The binder covered a surface of a Meloidogyne BolA-like protein where helices and neighboring loops presented a mix of charged, polar and nonpolar side chains. It was a nanobody, numbered here sequentially along its chain. All structures and binding outcomes came from computational prediction, and none was measured.

Target sequence: MSSDNLQTESILKLLRGQFPEENGDVVKVEDISGGCGAMFKVSVESTQFEGIPKVKQHKMINEVLKKEIKEMHGIVIETKPLKK

Starting nanobody sequence: QVQLQESGGGLVQAGGSLRLSCAASGRTSSIKAVGWFRQAPGKEREFVAAILWRFDVEKYVDSVKGRFTISRDNSKNTVYLEMNSLKPEDTAVYYCGASESNKFTAMTVRRIDYWGQGTQVTVSS

Predicted structure:
Amino acid sequence: MSSDNLQTESILKLLRGQFPEENGDVVKVEDISGGCGAMFKVSVESTQFEGIPKVKQHKMINEVLKKEIKEMHGIVIETKPLKK
Amino acid sequence: QVQLQESGGGLVQAGGSLRLSCAASGRTSSIKAVGWFRQAPGKEREFVAAILWRFDVEKYVDSVKGRFTISRDNSKNTVYLEMNSLKPEDTAVYYCGASESNKFTAMTVRRIDYWGQGTQVTVSS
């Protein structure tokens, strides 16, 4: 369940722009710092990840959130390829 | 509005190498991804490889992994396909296709926005 704070919603919006739910992608964002906006856990399941290494899947997340990550103390990234 | 020109095709013996180029001109700032596709006689055009501009991440069809490398120059106006260890089954017309979408899901024959004219690759045994 994603957090209700505006920073969480902003991160969700950015990730859903790249990984649209209408394609079956699943995006979850959680503020794991008790709502302080310091640490986030992001989970993305996407067909776009099929056939590419985990490191490159994470590279895509880091690039989507490049500016936002600079304002965080930490981020946990989880990715899962989805089959077509 | 965007023009793509392939080059570098030809006849090569099995085990050989070729490098294809795809030069883009026109309104190239709208291009977010480029891919290579191929069509063998009597078969449908199929995906070979793609690269997403923003992420600098590549994807390949399984049959070419480890043998083909997609890349781009620093100007982002030319994309290459380096083809090594070529096999007769790689014989096809190779097309570059460009998309205004920075997503692998847009790198399909039906969703490509701009196509080149194709370059013939023939691999003899």

At the start, the binder's CDR2 loop lay against target Ile52 and the helical stretch from Lys56 to Val64, while CDR3 reached target Gln18, Pro20 and Gln48. Each trial modified the baseline, meaning the best design up to that point.

## Trial 1: positions 58, 103 and 105

Introduced together, Glu58 to Met, Lys103 to Ser and Thr105 to Tyr produced a predicted gain in binding, and all were carried forward. In CDR3, Thr105 had only grazed the target, whereas Tyr105 lay against target Pro20, Asn23, Asp25 and Gln48 and hydrogen-bonded to Asp25, Ser46 and Thr47. Ser103 gave up the lysine's packing and its bond to the target Gly17 backbone, and bonded to Gln48 instead.

In CDR2, Met58 lost the salt bridge to target Lys56 and made little contact, while binder Phe55 lost a backbone hydrogen bond to target Lys59. The tyrosine plausibly outweighed these losses, although this trial did not separate the mutations.

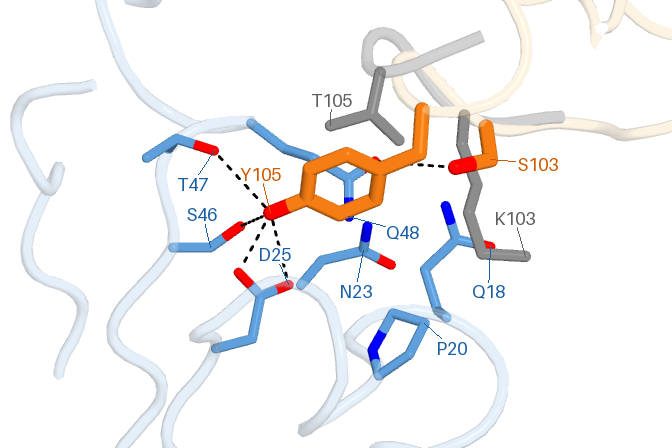
Binder Thr105 to Tyr and Lys103 to Ser (old side chains gray, new ones orange) beside target Pro20, Asp25, Ser46, Thr47 and Gln48 (blue). Throughout, dashed lines are the polar contacts of just the one model drawn; the description keeps to bonds found in a majority of the models.

## Trial 2: position 103

Once Ser103 to Gln was in the sequence, predicted affinity was lower. The longer CDR3 side chain lost the hydrogen bond to target Gln48, bonding instead to the backbone of Gly17 and Gln18 and resting on Gln18 and Pro20. These contacts resembled those of the original lysine and apparently did not compensate.

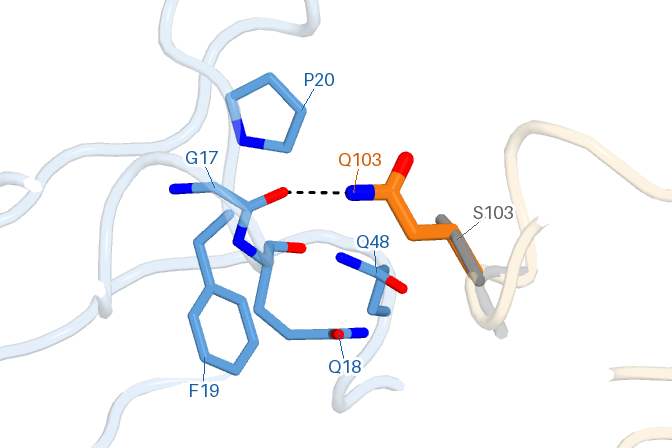
Binder Ser103 to Gln with target Gly17, Gln18, Pro20 and Gln48.

## Trial 3: position 57

Val57 to Gly was predicted to be highly detrimental to binding. The CDR2 valine had nestled against target Ile52, Lys56 and Met60, and the variant could not be placed with confidence. Glycine probably left this largely nonpolar patch uncovered and may also have loosened the loop.

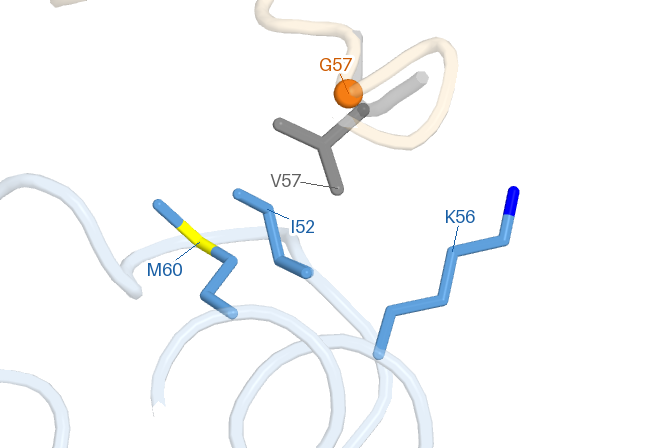
Binder Val57 to Gly, overlaid on the baseline pose, with target Ile52, Lys56 and Met60.

## Trial 4: position 59

The modelled effect of binder Lys59 to Gln was favorable, and the mutation joined the baseline. The CDR2 lysine had bonded to the backbone of target Thr47 and leaned on Ile52. Glutamine bonded to the backbone of Thr47, Gln48 and Glu50 and packed against Gln48. Its amide can both donate and accept hydrogen bonds, which probably suited this exposed backbone. The gain came despite binder framework Asp62 now lying near the like-charged target Glu50.

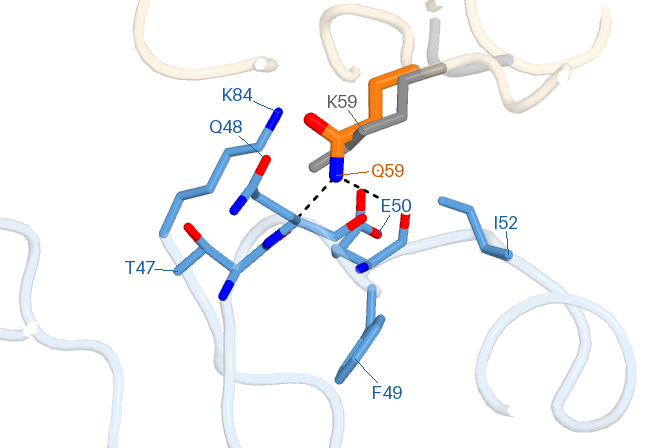
Binder Lys59 to Gln with target Thr47, Gln48, Glu50 and Ile52.

## Trial 5: positions 55, 57 and 105

With Phe55 to His, Val57 to Trp and Tyr105 to Gln, predicted affinity fell sharply, and no reliable binding arrangement emerged. Phe55 had covered target Gln18, Met60, Glu63 and Val64, a patch that may disfavor the more polar histidine. Tryptophan may have crowded the valine's site by target Ile52, and glutamine lacked the ring that had lain on target Pro20. Any of these could have been responsible.

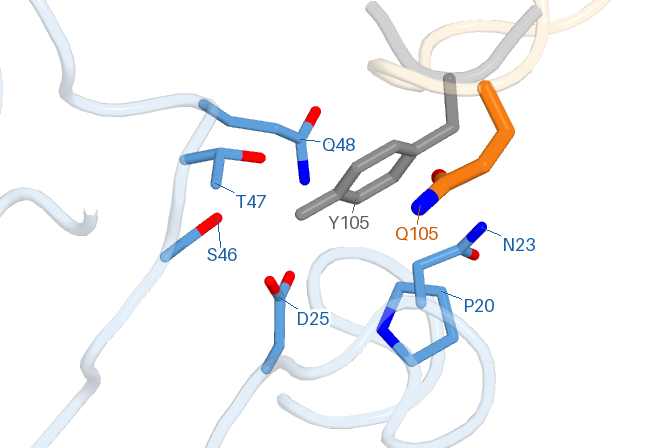
Binder Tyr105 to Gln, overlaid on the baseline pose, with target Pro20, Asp25, Ser46 and Gln48.

## Trial 6: positions 52, 57 and 105

Leu52 to Ala, Val57 to Ile and Tyr105 to Lys together produced a large predicted loss in binding, leaving the pose uncertain. Leu52 in CDR2 had only brushed target Gln48, and isoleucine added little bulk to the valine. Lysine might have paired with target Asp25, but could not reproduce the tyrosine's flat packing surface. That was a plausible cause, though it was not isolated.

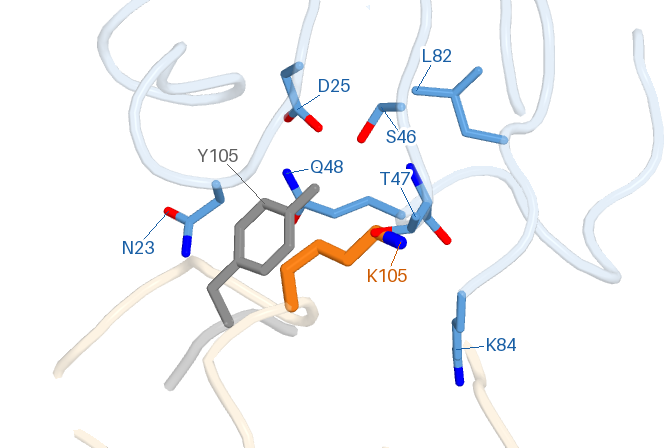
Binder Tyr105 to Lys, overlaid on the baseline pose, with target Asn23, Asp25, Thr47 and Gln48.

## Trial 7: position 53

Once Trp53 to Phe was present, predicted affinity was higher, and the mutation was kept. Neither aromatic residue made lasting contact with the target from this CDR2 position, so the contacts did not explain the gain. An indirect effect on loop shape was possible.

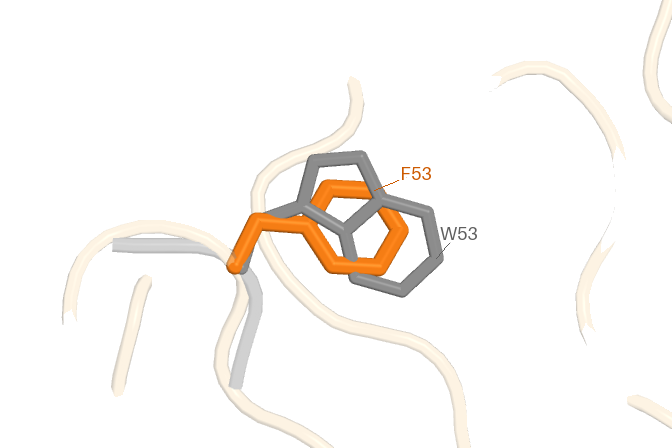
Binder Trp53 to Phe, with no target residue close enough to be drawn.

## Trial 8: positions 54, 104 and 105

The combination of Arg54 to Gly, Phe104 to Tyr and Tyr105 to Asn was expected to harm binding severely. Arg54 in CDR2 had packed against target Glu63, forming a salt bridge with it and a hydrogen bond to its backbone. Phe104 in CDR3 had rested on target Gln48 and Ile52. The mutations removed the arginine's charge, added a hydroxyl to the phenylalanine and shortened residue 105. No dependable pose remained to show their separate effects.

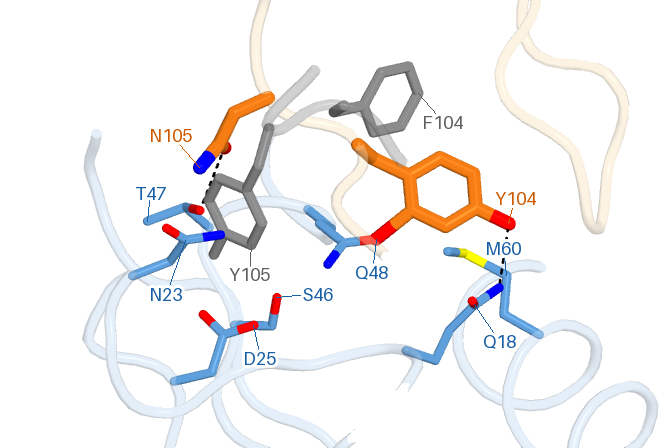
Binder Tyr105 to Asn and Phe104 to Tyr with target Gln18, Asp25, Gln48 and Met60.

## Trial 9: position 104

The computed effect of Phe104 to Glu was strongly detrimental, and the binder had no well-defined placement. The phenylalanine's backbone hydrogen bond to target Gln48 could in principle have survived the substitution. The loss therefore more likely came from replacing a ring that covered target Gln48 and Ile52 with a charge that is costly to bury.

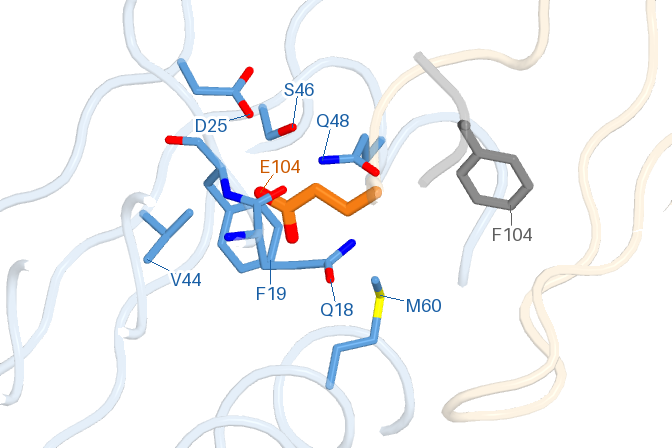
Binder Phe104 to Glu, overlaid on the baseline pose, with target Gln18, Phe19, Gln48 and Met60.

## Trial 10: positions 52, 54 and 56

With Leu52 to Phe, Arg54 to Gln and Asp56 to Glu, all in CDR2, predicted affinity dropped steeply and the pose became unreliable. Glutamine could not keep the salt bridge to target Glu63. Asp56 had bonded through its backbone to target Lys56, and Leu52 had lightly touched target Gln18 and Gln48, so larger residues at either position may also have displaced the loop.

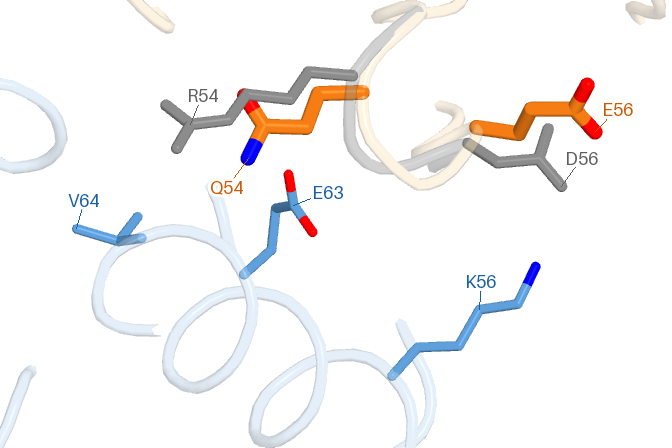
Binder Arg54 to Gln and Asp56 to Glu, overlaid on the baseline pose, with target Lys56, Glu63 and Val64.

## Trial 11: position 100

Glu100 to Asp produced essentially no net change in predicted binding and was not retained. Neither residue engaged the target consistently from this CDR3 position, and the negative charge was conserved, which fitted the neutral result.

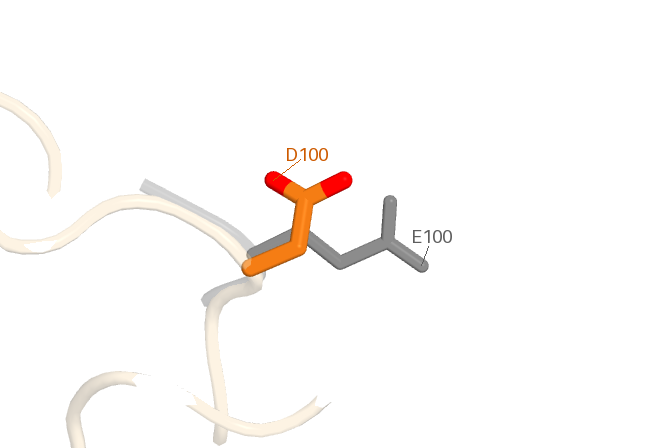
Binder Glu100 to Asp, with no target residue within drawing range.

## Trial 12: positions 54, 102 and 104

Once Arg54 to Tyr, Asn102 to Thr and Phe104 to Ala were in place, predicted affinity was far lower, with no trustworthy pose. Tyrosine offered no positive charge to target Glu63, and alanine removed the ring that had covered target Gln48 and Ile52. Asn102 in CDR3 had bonded to target Gln18 through its backbone, so the threonine's role was harder to judge.

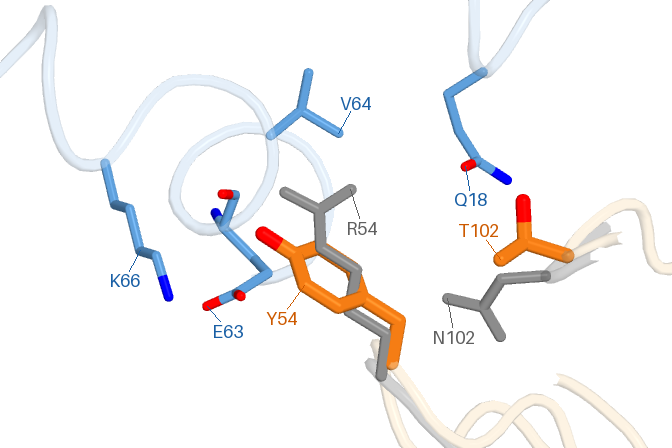
Binder Arg54 to Tyr and Asn102 to Thr, overlaid on the baseline pose, with target Gln18, Glu63 and Val64.

## Trial 13: positions 55, 56 and 105

Phe55 to Leu, Asp56 to Thr and Tyr105 to Phe were jointly predicted to be very damaging to binding, and the complex could not be modelled confidently. Phenylalanine at 105 kept the ring but lacked the hydroxyl for polar contacts around target Asp25 and Ser46. Leucine offered less surface to target Met60 and Val64, and threonine removed a negative charge near target Lys56. The hydroxyl's own contribution thus remained unresolved.

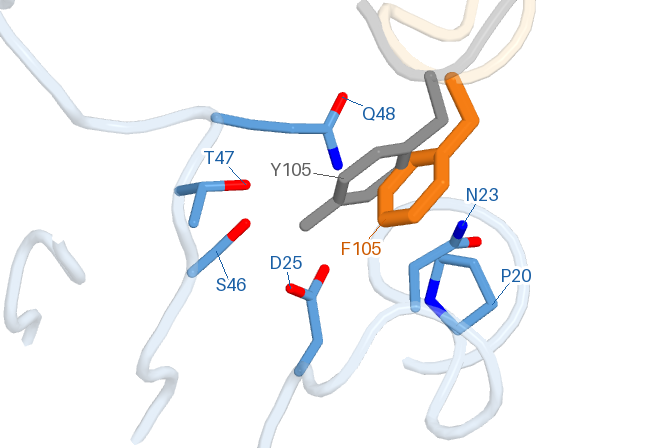
Binder Tyr105 to Phe, overlaid on the baseline pose, with target Pro20, Asp25, Ser46 and Thr47.

## Trial 14: position 105

The predicted effect of Tyr105 to Asn alone was severely detrimental, again without a settled pose. Asparagine can form hydrogen bonds, but was probably too short to reach target Asp25, Ser46 and Thr47 while covering Pro20. This mutation could by itself have accounted for the outcome of trial 8. The starting design had bound in the model with a small threonine here, so reliance on tyrosine may have depended on the other retained mutations.

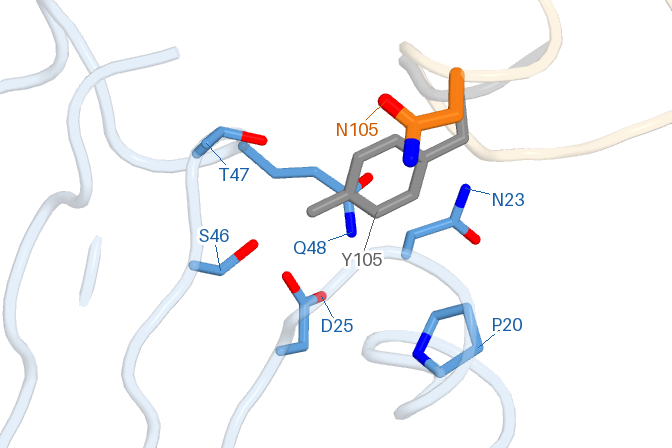
Binder Tyr105 to Asn, overlaid on the baseline pose, with target Pro20, Asp25, Ser46 and Thr47.

## Trial 15: position 54

With Arg54 to Glu, predicted affinity fell greatly. The binder adopted a different pose, in which Glu54 packed against target Lys59, formed a salt bridge with it and bonded through its own backbone to target Lys56. Repulsion from target Glu63, the arginine's former partner, probably drove the shift, and the new ion pair did not make up for it.

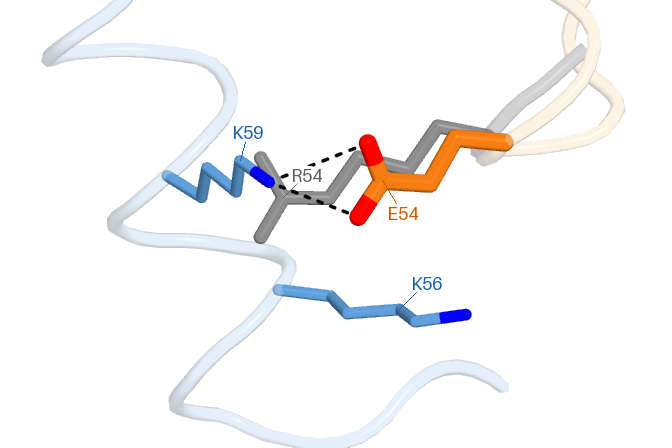
Binder Arg54 to Glu, with the earlier binder overlaid on the new pose, beside target Lys56 and Lys59.

## Trial 16: position 55

Phe55 to Met produced a predicted loss in binding. Methionine still lay against target Gln18, Met60 and Glu63 but no longer reached Val64, and binder Ser103 lost its hydrogen bond to target Gln48. A flexible nonpolar chain apparently filled this site less well than a broad, rigid ring.

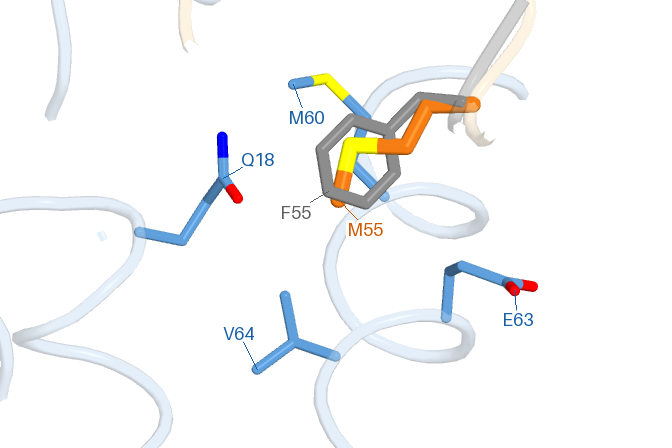
Binder Phe55 to Met with target Gln18, Met60, Glu63 and Val64.

## Trial 17: positions 59, 103 and 105

Once Gln59 to Pro, Ser103 to Arg and Tyr105 to Glu were introduced, predicted affinity was much lower and the binder's position was indeterminate. Proline had no amide side chain to bond with the target backbone around Thr47, and arginine was far longer than the serine that had bonded to target Gln48. Glutamate placed a like charge near target Asp25. Their individual shares were unknown.

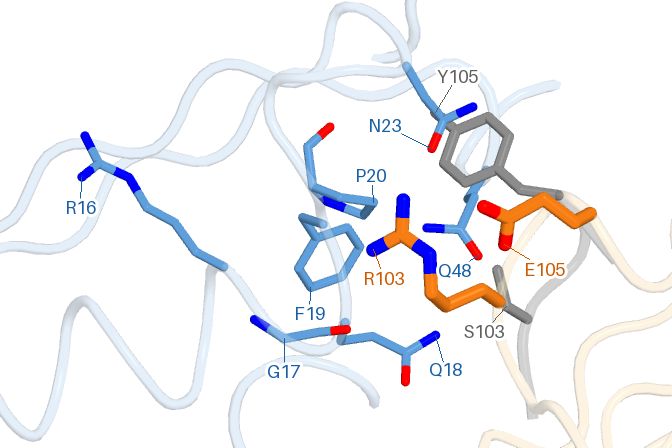
Binder Tyr105 to Glu and Ser103 to Arg, overlaid on the baseline pose, with target Gly17, Pro20, Asn23 and Gln48.

## Trial 18: position 59

Gln59 to Lys, a return to the starting residue, was predicted to be detrimental. Lysine kept the bond to the target Thr47 backbone and rested on Glu50 and Ile52, but lost the backbone bonds to Gln48 and Glu50. Target Glu50 also lost its salt bridge with binder framework Lys65, along with its unfavorable proximity to binder Asp62. As in trial 4, the neutral amide appeared to suit this site better than a positive charge.

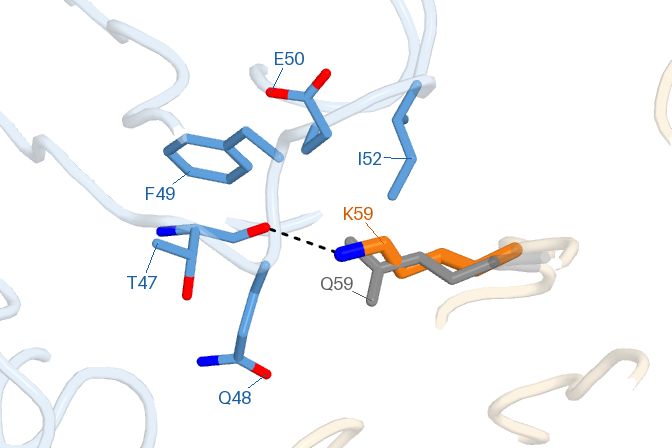
Binder Gln59 to Lys with target Thr47, Gln48, Glu50 and Ile52.

## Final design and target preferences

The best design came from trial 7 and carried Trp53 to Phe, Glu58 to Met, Lys59 to Gln, Lys103 to Ser and Thr105 to Tyr. Its interface was modelled confidently, and its predicted binding was far better than that of the starting design.

Final nanobody sequence: QVQLQESGGGLVQAGGSLRLSCAASGRTSSIKAVGWFRQAPGKEREFVAAILFRFDVMQYVDSVKGRFTISRDNSKNTVYLEMNSLKPEDTAVYYCGASESNSFYAMTVRRIDYWGQGTQVTVSS

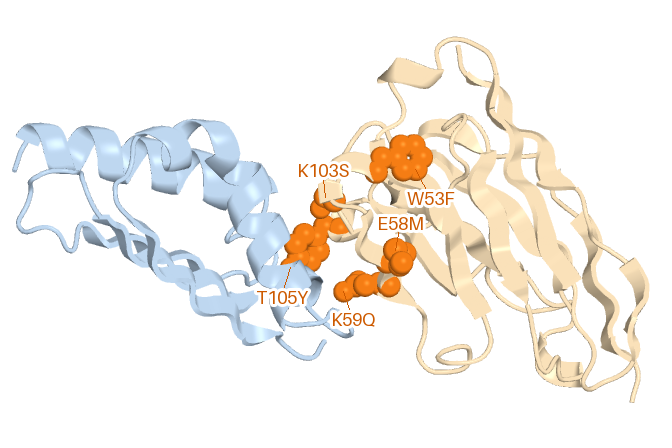
The final complex, with the target pale blue, the binder pale orange and side chains that differ from the start as orange spheres.

In CDR2, the predictions favored a positive residue at 54 facing target Glu63, an aromatic ring at 55 over target Met60 and Val64, and a compact nonpolar residue at 57 against target Ile52 and Met60. At 59 they favored glutamine, which bonded to the target backbone at Thr47, Gln48 and Glu50. Phenylalanine was preferred to tryptophan at 53 for reasons the contacts did not reveal.

In CDR3, the predictions favored a small hydrogen-bonding residue at 103 beside target Gln48, phenylalanine at 104 over target Gln48 and Ile52, and tyrosine at 105 to combine ring packing with hydrogen bonds to target Asp25, Ser46 and Thr47.

The changes most clearly to be avoided, according to the predictions, were a negative charge at 54 or 104, removal of the side chain at 57 and a short amide at 105. Methionine at 55, lysine at 59 and glutamine at 103 carried smaller predicted costs.